Substitutions in a minibinder against Legionella hydroxyacylglutathione hydrolase

The target was hydroxyacylglutathione hydrolase from Legionella pneumophila: MTILPISAFSDNYIWTFIDKIAGVLDCVDPGEAGPIIRFAQSNQLTLRTILLTHHHYDHIGGVDLLIKQWPSCKVYGPIDERINNVTHPIKQGQSVQVGSLHFHILFNPGHTSTHISYYEPQQGWLFCGDTLFSAGCGRVFDGTIEELHESLLLFKKLPRNTKVFCAHEYTLQNLKFAHTVEPCNSSVINYMQQILKQPSPCTLPSNIDLELSINPFLRTDKEQVKQYALSHGANSSDSLDVFKVLRNQKNSFK

The starting design was a 65-residue minibinder: MERFPTDDPSALDRIAAILKERFADHSDDPDFDRKVRNALEYMYNADGDFSAEEFEAILRRFLGL

Predicted starting complex, target first:
Amino acid sequence: MTILPISAFSDNYIWTFIDKIAGVLDCVDPGEAGPIIRFAQSNQLTLRTILLTHHHYDHIGGVDLLIKQWPSCKVYGPIDERINNVTHPIKQGQSVQVGSLHFHILFNPGHTSTHISYYEPQQGWLFCGDTLFSAGCGRVFDGTIEELHESLLLFKKLPRNTKVFCAHEYTLQNLKFAHTVEPCNSSVINYMQQILKQPSPCTLPSNIDLELSINPFLRTDKEQVKQYALSHGANSSDSLDVFKVLRNQKNSFK
Amino acid sequence: MERFPTDDPSALDRIAAILKERFADHSDDPDFDRKVRNALEYMYNADGDFSAEEFEAILRRFLGL
């Protein structure tokens, strides 16, 4: 079983699982069909499964064409009327088997009202869409800031070696903001230097242990993050109040 | 010199209306409004500034141009 990031749009990754023995691939959030069709054809693979995290077009835009190409493909996704062609709507507490993988479904609203994540505990894999990014988190669209905060707290409790397969390559720009929040955080400084020294096109997957050291949205309990938030208008050093200021400041950060 | 409001979803509706007028020659696409909205949401998600050239390229990609 091989995991590959297939690029879509400017900065999306379609996380793709390949089983060459079975001659199949599965993918997460295929916002474009073309990259998947070309990869599958070049490797003589059949698309078996699509896993959707939320309704945004850059995550679902390829589904209609992909299922025309492969009508037997199973499409898992949240219960959300904005997503057409979900064959297997799923919710928290359910499990999905994809070949040998057993995904637990996590309900993680905030970025959107119906966002879900796919967690495979044996491999230690988290596919979290746009809820958690490396050194950052998603913006709030039709969810709430309170929901986003709670969703990140749930991820914070996962085993530290859990790999984080988020949907966008936002790591460097997120680290620039993280540096303004915690200027003396050596983990942030060192990771920025590592990325700038080796301009790899893909910085993912991340992991929970790394994110706990660099991601200000998972560090609302740290003194420097609290002081940043208080200096930028937080009403208290409570985690939610800190989180709200962080998201607001990042929304306008350049 | 207007900026995308970071926490105001109604700003996307106002910007979409402006773009609908500016791209009126493509408005016979029955999915035009949805495609414009999708492009704006994509750009809003990224937390970054787009040059005029980048903005145009992304919008055209979502419009199928």

All structures and outcomes described here are computed predictions that have not been checked by measurement.

The binder's second helix lay across target loops bearing Tyr57, Asp130, Phe141, His168 and Tyr170. The loop after that helix faced the target's basic Arg139, Arg247 and Lys250, while the third helix met target Phe9 and Glu32. The starting design was the first lead, and each variant was built from and compared with the current lead.

1. N38W/E41I changed two residues of helix 2: Asn38, which rested against target Tyr57, and Glu41, which lay on target Phe141. The pair produced much tighter predicted binding and became the current lead. Trp38 reached target His55, His56 and Tyr57, while Ile41 touched target His56 and Phe141. Replacing a carboxylate with a hydrophobic side chain probably suited this aromatic patch, although neither substitution was made alone.

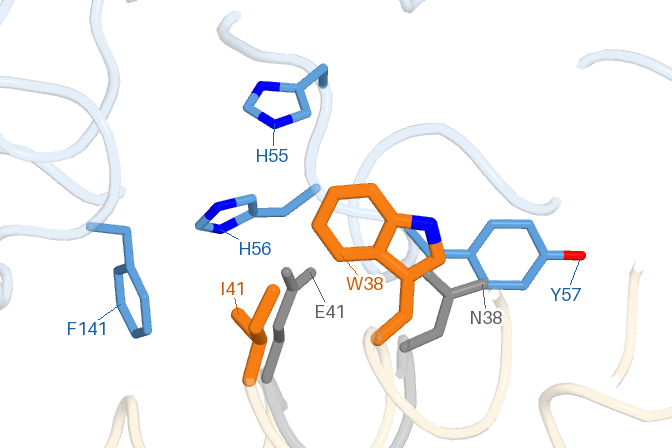
N38W/E41I beside target His55, His56, Tyr57 and Phe141, with old side chains gray, new ones orange and target residues blue. These views use one predicted model apiece and draw its polar contacts as dashes; some don't hold up in repeat predictions, and the text doesn't count them.

2. A46Y enlarged a helix 2 alanine that touched target Tyr170 and hydrogen-bonded through its backbone to target Gln173. For this variant, the predicted affinity declined. The tyrosine contacted both residues but lacked the hydrogen bond, suggesting that its bulk displaced the backbone.

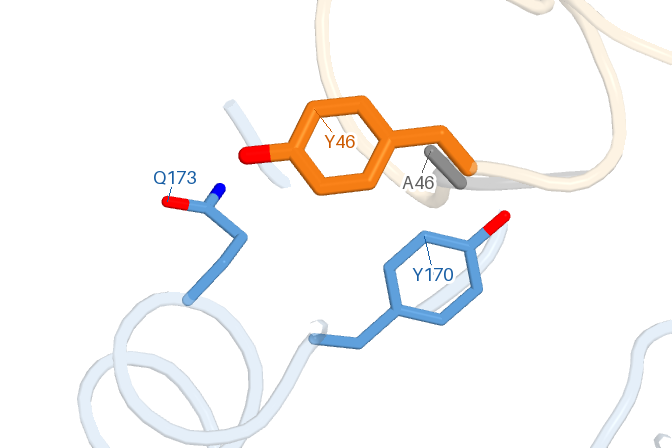
A46Y with target Tyr170 and Gln173.

3. I58R/F62W altered helix 3, where Ile58 grazed target Phe9 and Ser10, and Phe62 sat against target Phe9, Tyr57 and Asp58. The computed strength of binding shrank sharply, and the binder could not be placed reliably. A new charge or a larger ring may have disrupted this largely aromatic cluster, but their effects could not be separated.

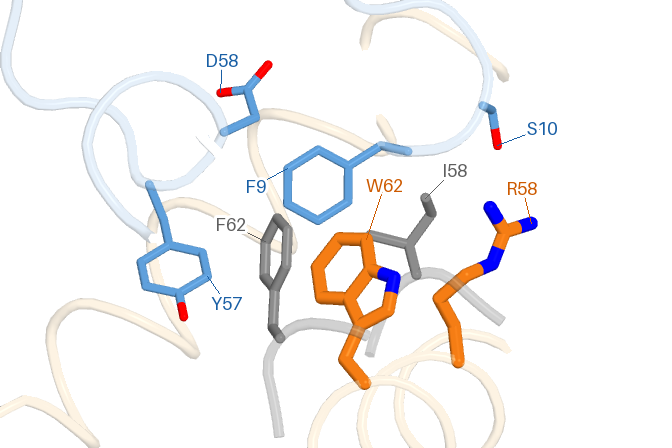
I58R/F62W with target Phe9, Ser10, Tyr57 and Asp58.

4. A46L/D47V replaced Ala46, beside target Tyr170 and Gln173, and the binder's loop residue Asp47, which formed salt bridges with target Arg139, Arg247 and Lys250. Binding was expected to be far weaker than the current lead's. No dependable complex emerged. Valine cannot form those bridges and leucine may have crowded its neighbours, so either could have contributed.

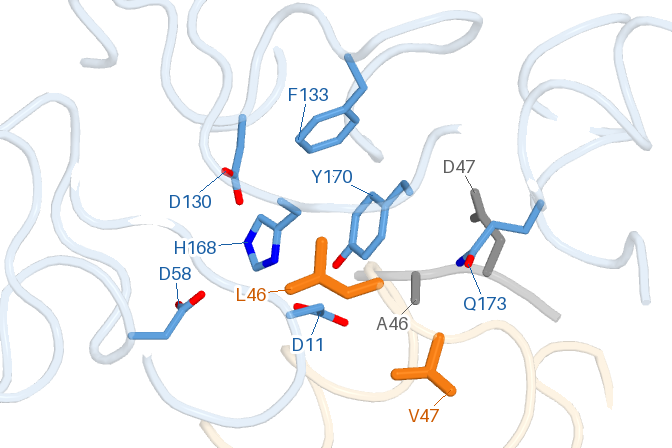
A46L/D47V overlaid on the earlier design's pose, with target Asp11, Asp58, Asp130, Phe133, His168, Tyr170 and Gln173.

5. Y44D replaced a helix 2 tyrosine that leaned on target Phe141 and made a backbone hydrogen bond to target Arg139. Against the current lead, it was predicted to leave binding essentially unchanged. Aspartate kept both contacts and also pressed against that arginine, so the tyrosine ring appeared dispensable.

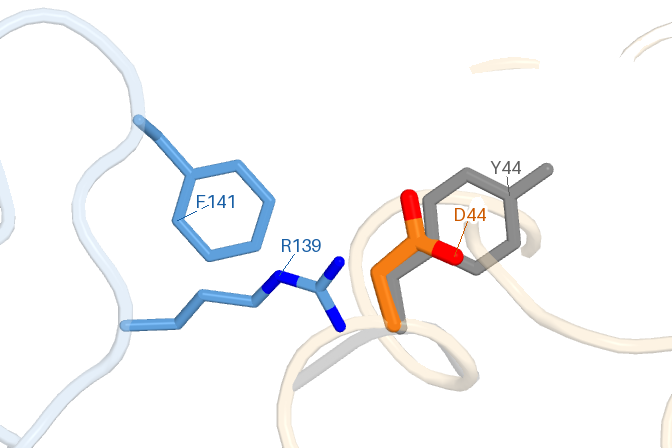
Y44D with target Arg139 and Phe141.

6. Y44Q exchanged the same tyrosine, next to target Arg139 and Phe141, for a neutral amide. With it included, the binder was predicted to outbind the current lead, and the substitution was carried forward. Gln44 made the same contacts, so they did not explain the gain. Elsewhere, the backbone of binder Thr6 hydrogen-bonded to target Arg139, and that of binder Gly48 to the backbone of target Asn251, perhaps reflecting better seating of the loops.

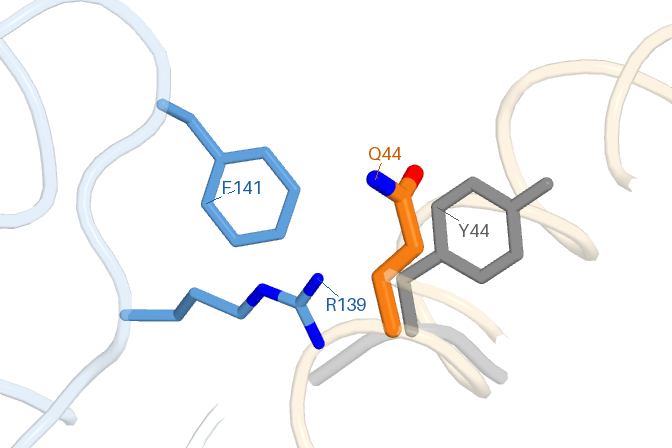
Y44Q with target Arg139 and Phe141.

7. D7S/N45V changed the binder's loop residue Asp7, which touched target Ser252, and Asn45 in helix 2, which hydrogen-bonded to target Asp130, His168 and Tyr170. What the pair produced was much weaker predicted binding, with no trustworthy placement. Valine's inability to satisfy three polar partners was the likelier cause, though it was not tested alone.

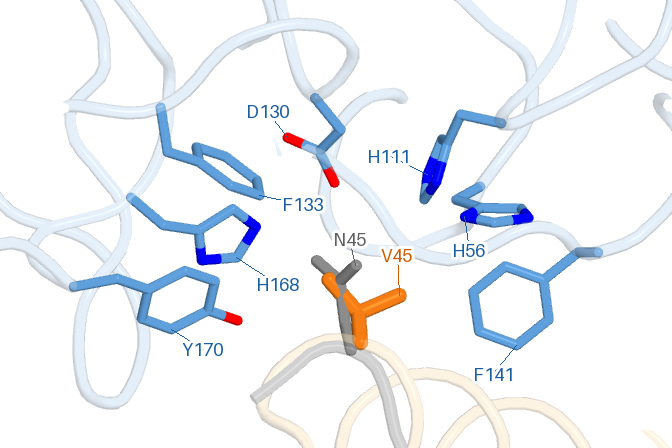
N45V overlaid on the earlier design's pose, with target His56, His111, Asp130, Phe133, Phe141, His168 and Tyr170.

8. S10A removed a hydroxyl from the binder's Ser10, a helix 1 residue with no lasting target contact. The modelled affinity held steady. Alanine likewise stayed clear of the target, which probably explained the indifference.

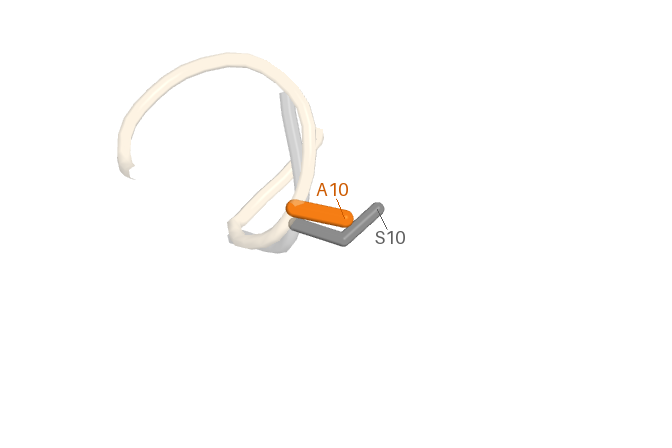
S10A, with no target residue near enough to draw.

9. R61P replaced a helix 3 arginine that lay against target Phe9 and formed a salt bridge with target Glu32. For this variant, the predicted strength of binding fell steeply. Proline still touched the phenylalanine, but the bridge disappeared, as did the bond between binder Gly48 and target Asn251. Proline lacks a backbone amide hydrogen and may have distorted the helix.

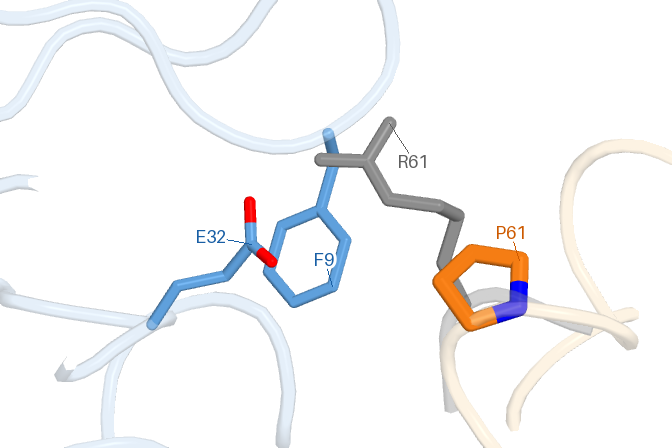
R61P with target Phe9 and Glu32.

10. W38D put a small acid in place of binder Trp38, which in the current lead rested only on target Tyr57. Binding was expected to be on par with the current lead's. Aspartate preserved that contact, implying that the large ring was not required.

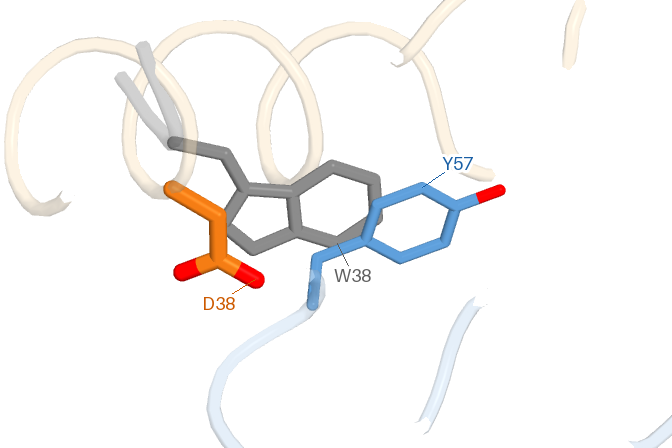
W38D with target Tyr57.

11. D47Y removed the binder carboxylate that paired with target Arg139, Arg247 and Lys250. Against the current lead, it was predicted to make a poorer binder. Tyr47 hydrogen-bonded to target Gln173 and, through its backbone, to target Arg139, but all three salt bridges vanished, along with the binder's contact with target Ser252 and its backbone bond to target Asn251. Neutral hydrogen bonds apparently could not replace charge pairing in so basic a patch.

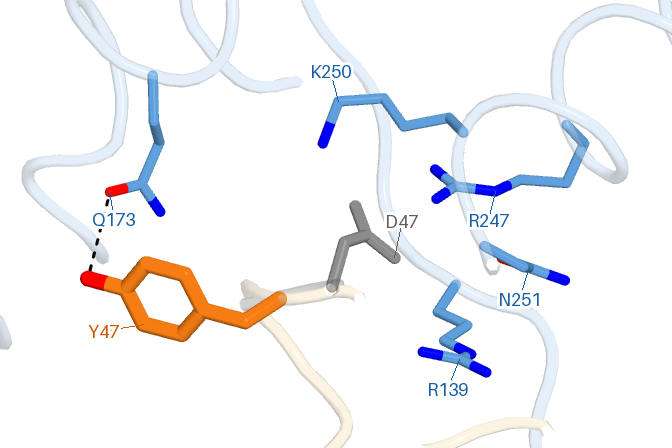
D47Y with target Arg139, Gln173, Arg247, Lys250 and Asn251.

12. D7A/Q44F changed binder Asp7, against target Ser252, and binder Gln44, against target Arg139 and Phe141. With both included, the binder was expected to track the current lead closely. The new residues retained those contacts, and binder Phe62 regained a contact with target Asp58. Both positions seemed tolerant, unless opposing effects cancelled.

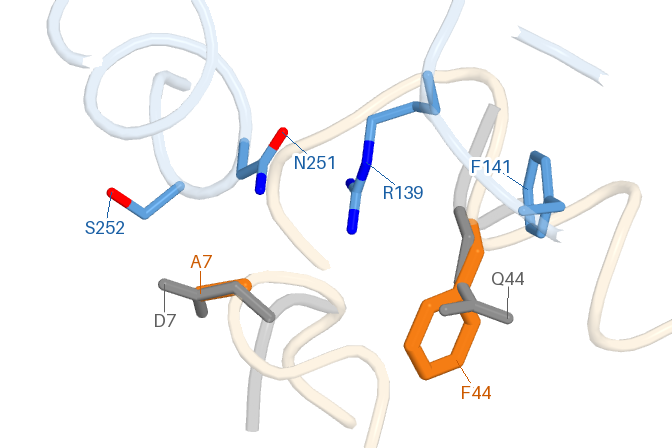
D7A/Q44F with target Arg139, Phe141, Asn251 and Ser252.

13. W38S shortened the binder side chain lying on target Tyr57. It produced essentially unaltered predicted binding. Even serine maintained the contact. Together with W38D, this suggested that Ile41 mattered more than Trp38 in the first variant, although the evidence was indirect.

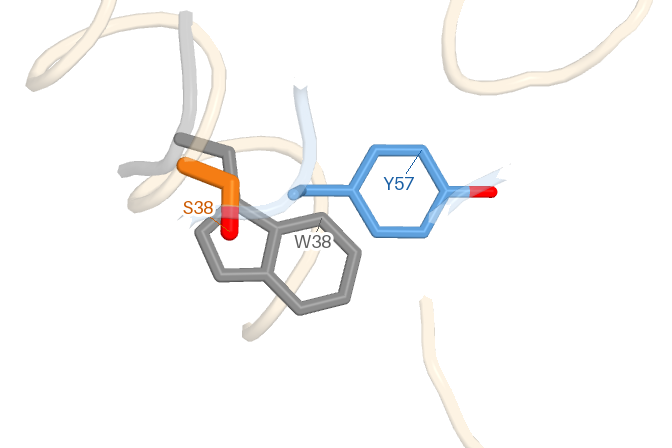
W38S with target Tyr57.

14. D49E lengthened an acidic binder loop residue that only brushed target Lys254. The computed affinity stayed about level. Glutamate reached the lysine and formed a salt bridge, but pairing with a flexible residue at the end of a chain may have been worth little.

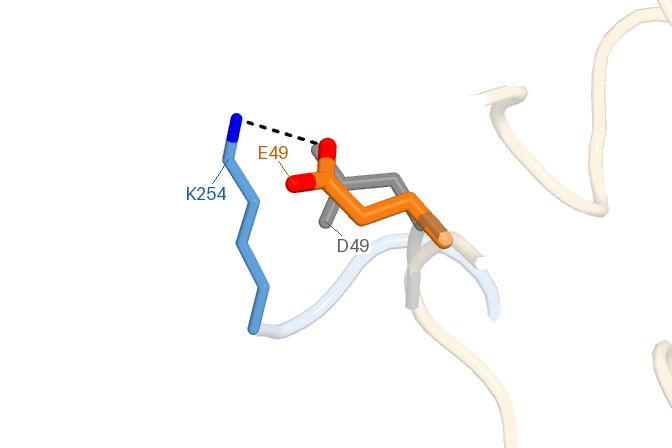
D49E with target Lys254.

15. Q44L/D49Y replaced binder Gln44, beside target Arg139 and Phe141, and binder Asp49, at the fringe of target Lys254. Binding was expected to be much weaker than the current lead's. Leucine kept the old contacts and added packing against the arginine, tyrosine hardly reached the lysine, and binder Asp7 left target Ser252. These small changes did not explain so large a loss, and neither substitution could be singled out.

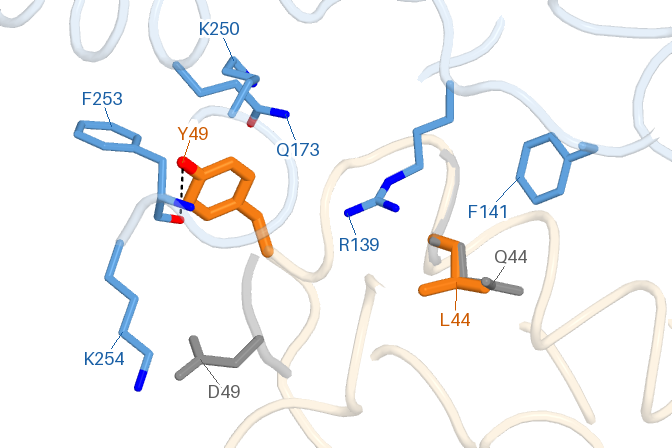
Q44L/D49Y with target Arg139, Phe141, Gln173, Lys250, Phe253 and Lys254.

16. R61V put a short, branched side chain in place of the binder arginine that engaged target Phe9 and Glu32. It was predicted to leave the binder about as good as the current lead. However, the binder adopted a different pose, with Val61 against target Leu4 and Pro5, so the result did not show that the arginine was dispensable in the original arrangement.

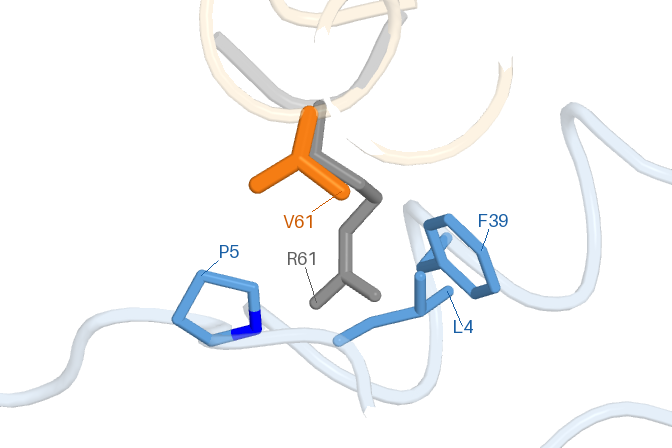
R61V with the old binder overlaid on the new pose, near target Leu4, Pro5 and Phe39.

The best design was variant 6, which carried N38W/E41I/Y44Q and was predicted to bind far better than the starting design, through a confidently modelled interface.

Its sequence was: MERFPTDDPSALDRIAAILKERFADHSDDPDFDRKVRWALIYMQNADGDFSAEEFEAILRRFLGL

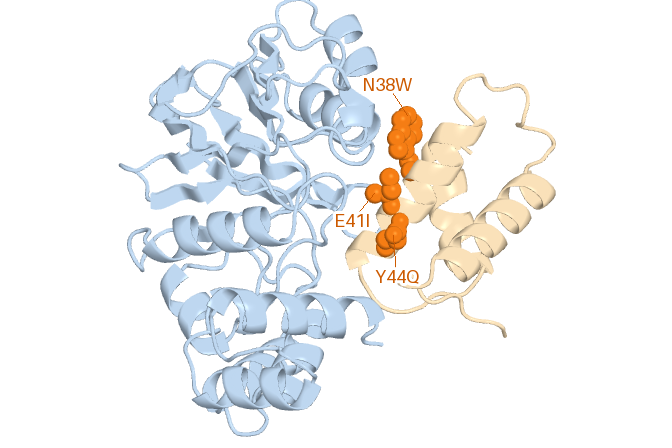
The final complex, with the target pale blue, the binder pale orange and side chains that differ from the start as orange spheres.

For this target, the predictions favored a binder with polar anchors flanked by hydrophobic packing. On helix 2, that meant hydrophobic Ile41 against target His56 and Phe141, the Asn45 amide bonding to target Asp130, His168 and Tyr170, and a small residue at position 46. Binder Tyr42, never varied, lay against target Phe9 and hydrogen-bonded to target Ser10, Asp11 and Asn12. In the following loop, an acid at position 47 suited target Arg139, Arg247 and Lys250. On helix 3, Ile58, Arg61 and Phe62 covered target Phe9.

Binder position 38 accepted large and small side chains, and position 44 tolerated several, with glutamine preferred to tyrosine. The predictions argued against bulk at 46, loss of charge at 47 and proline at 61, and against the pairs I58R/F62W, D7S/N45V and Q44L/D49Y.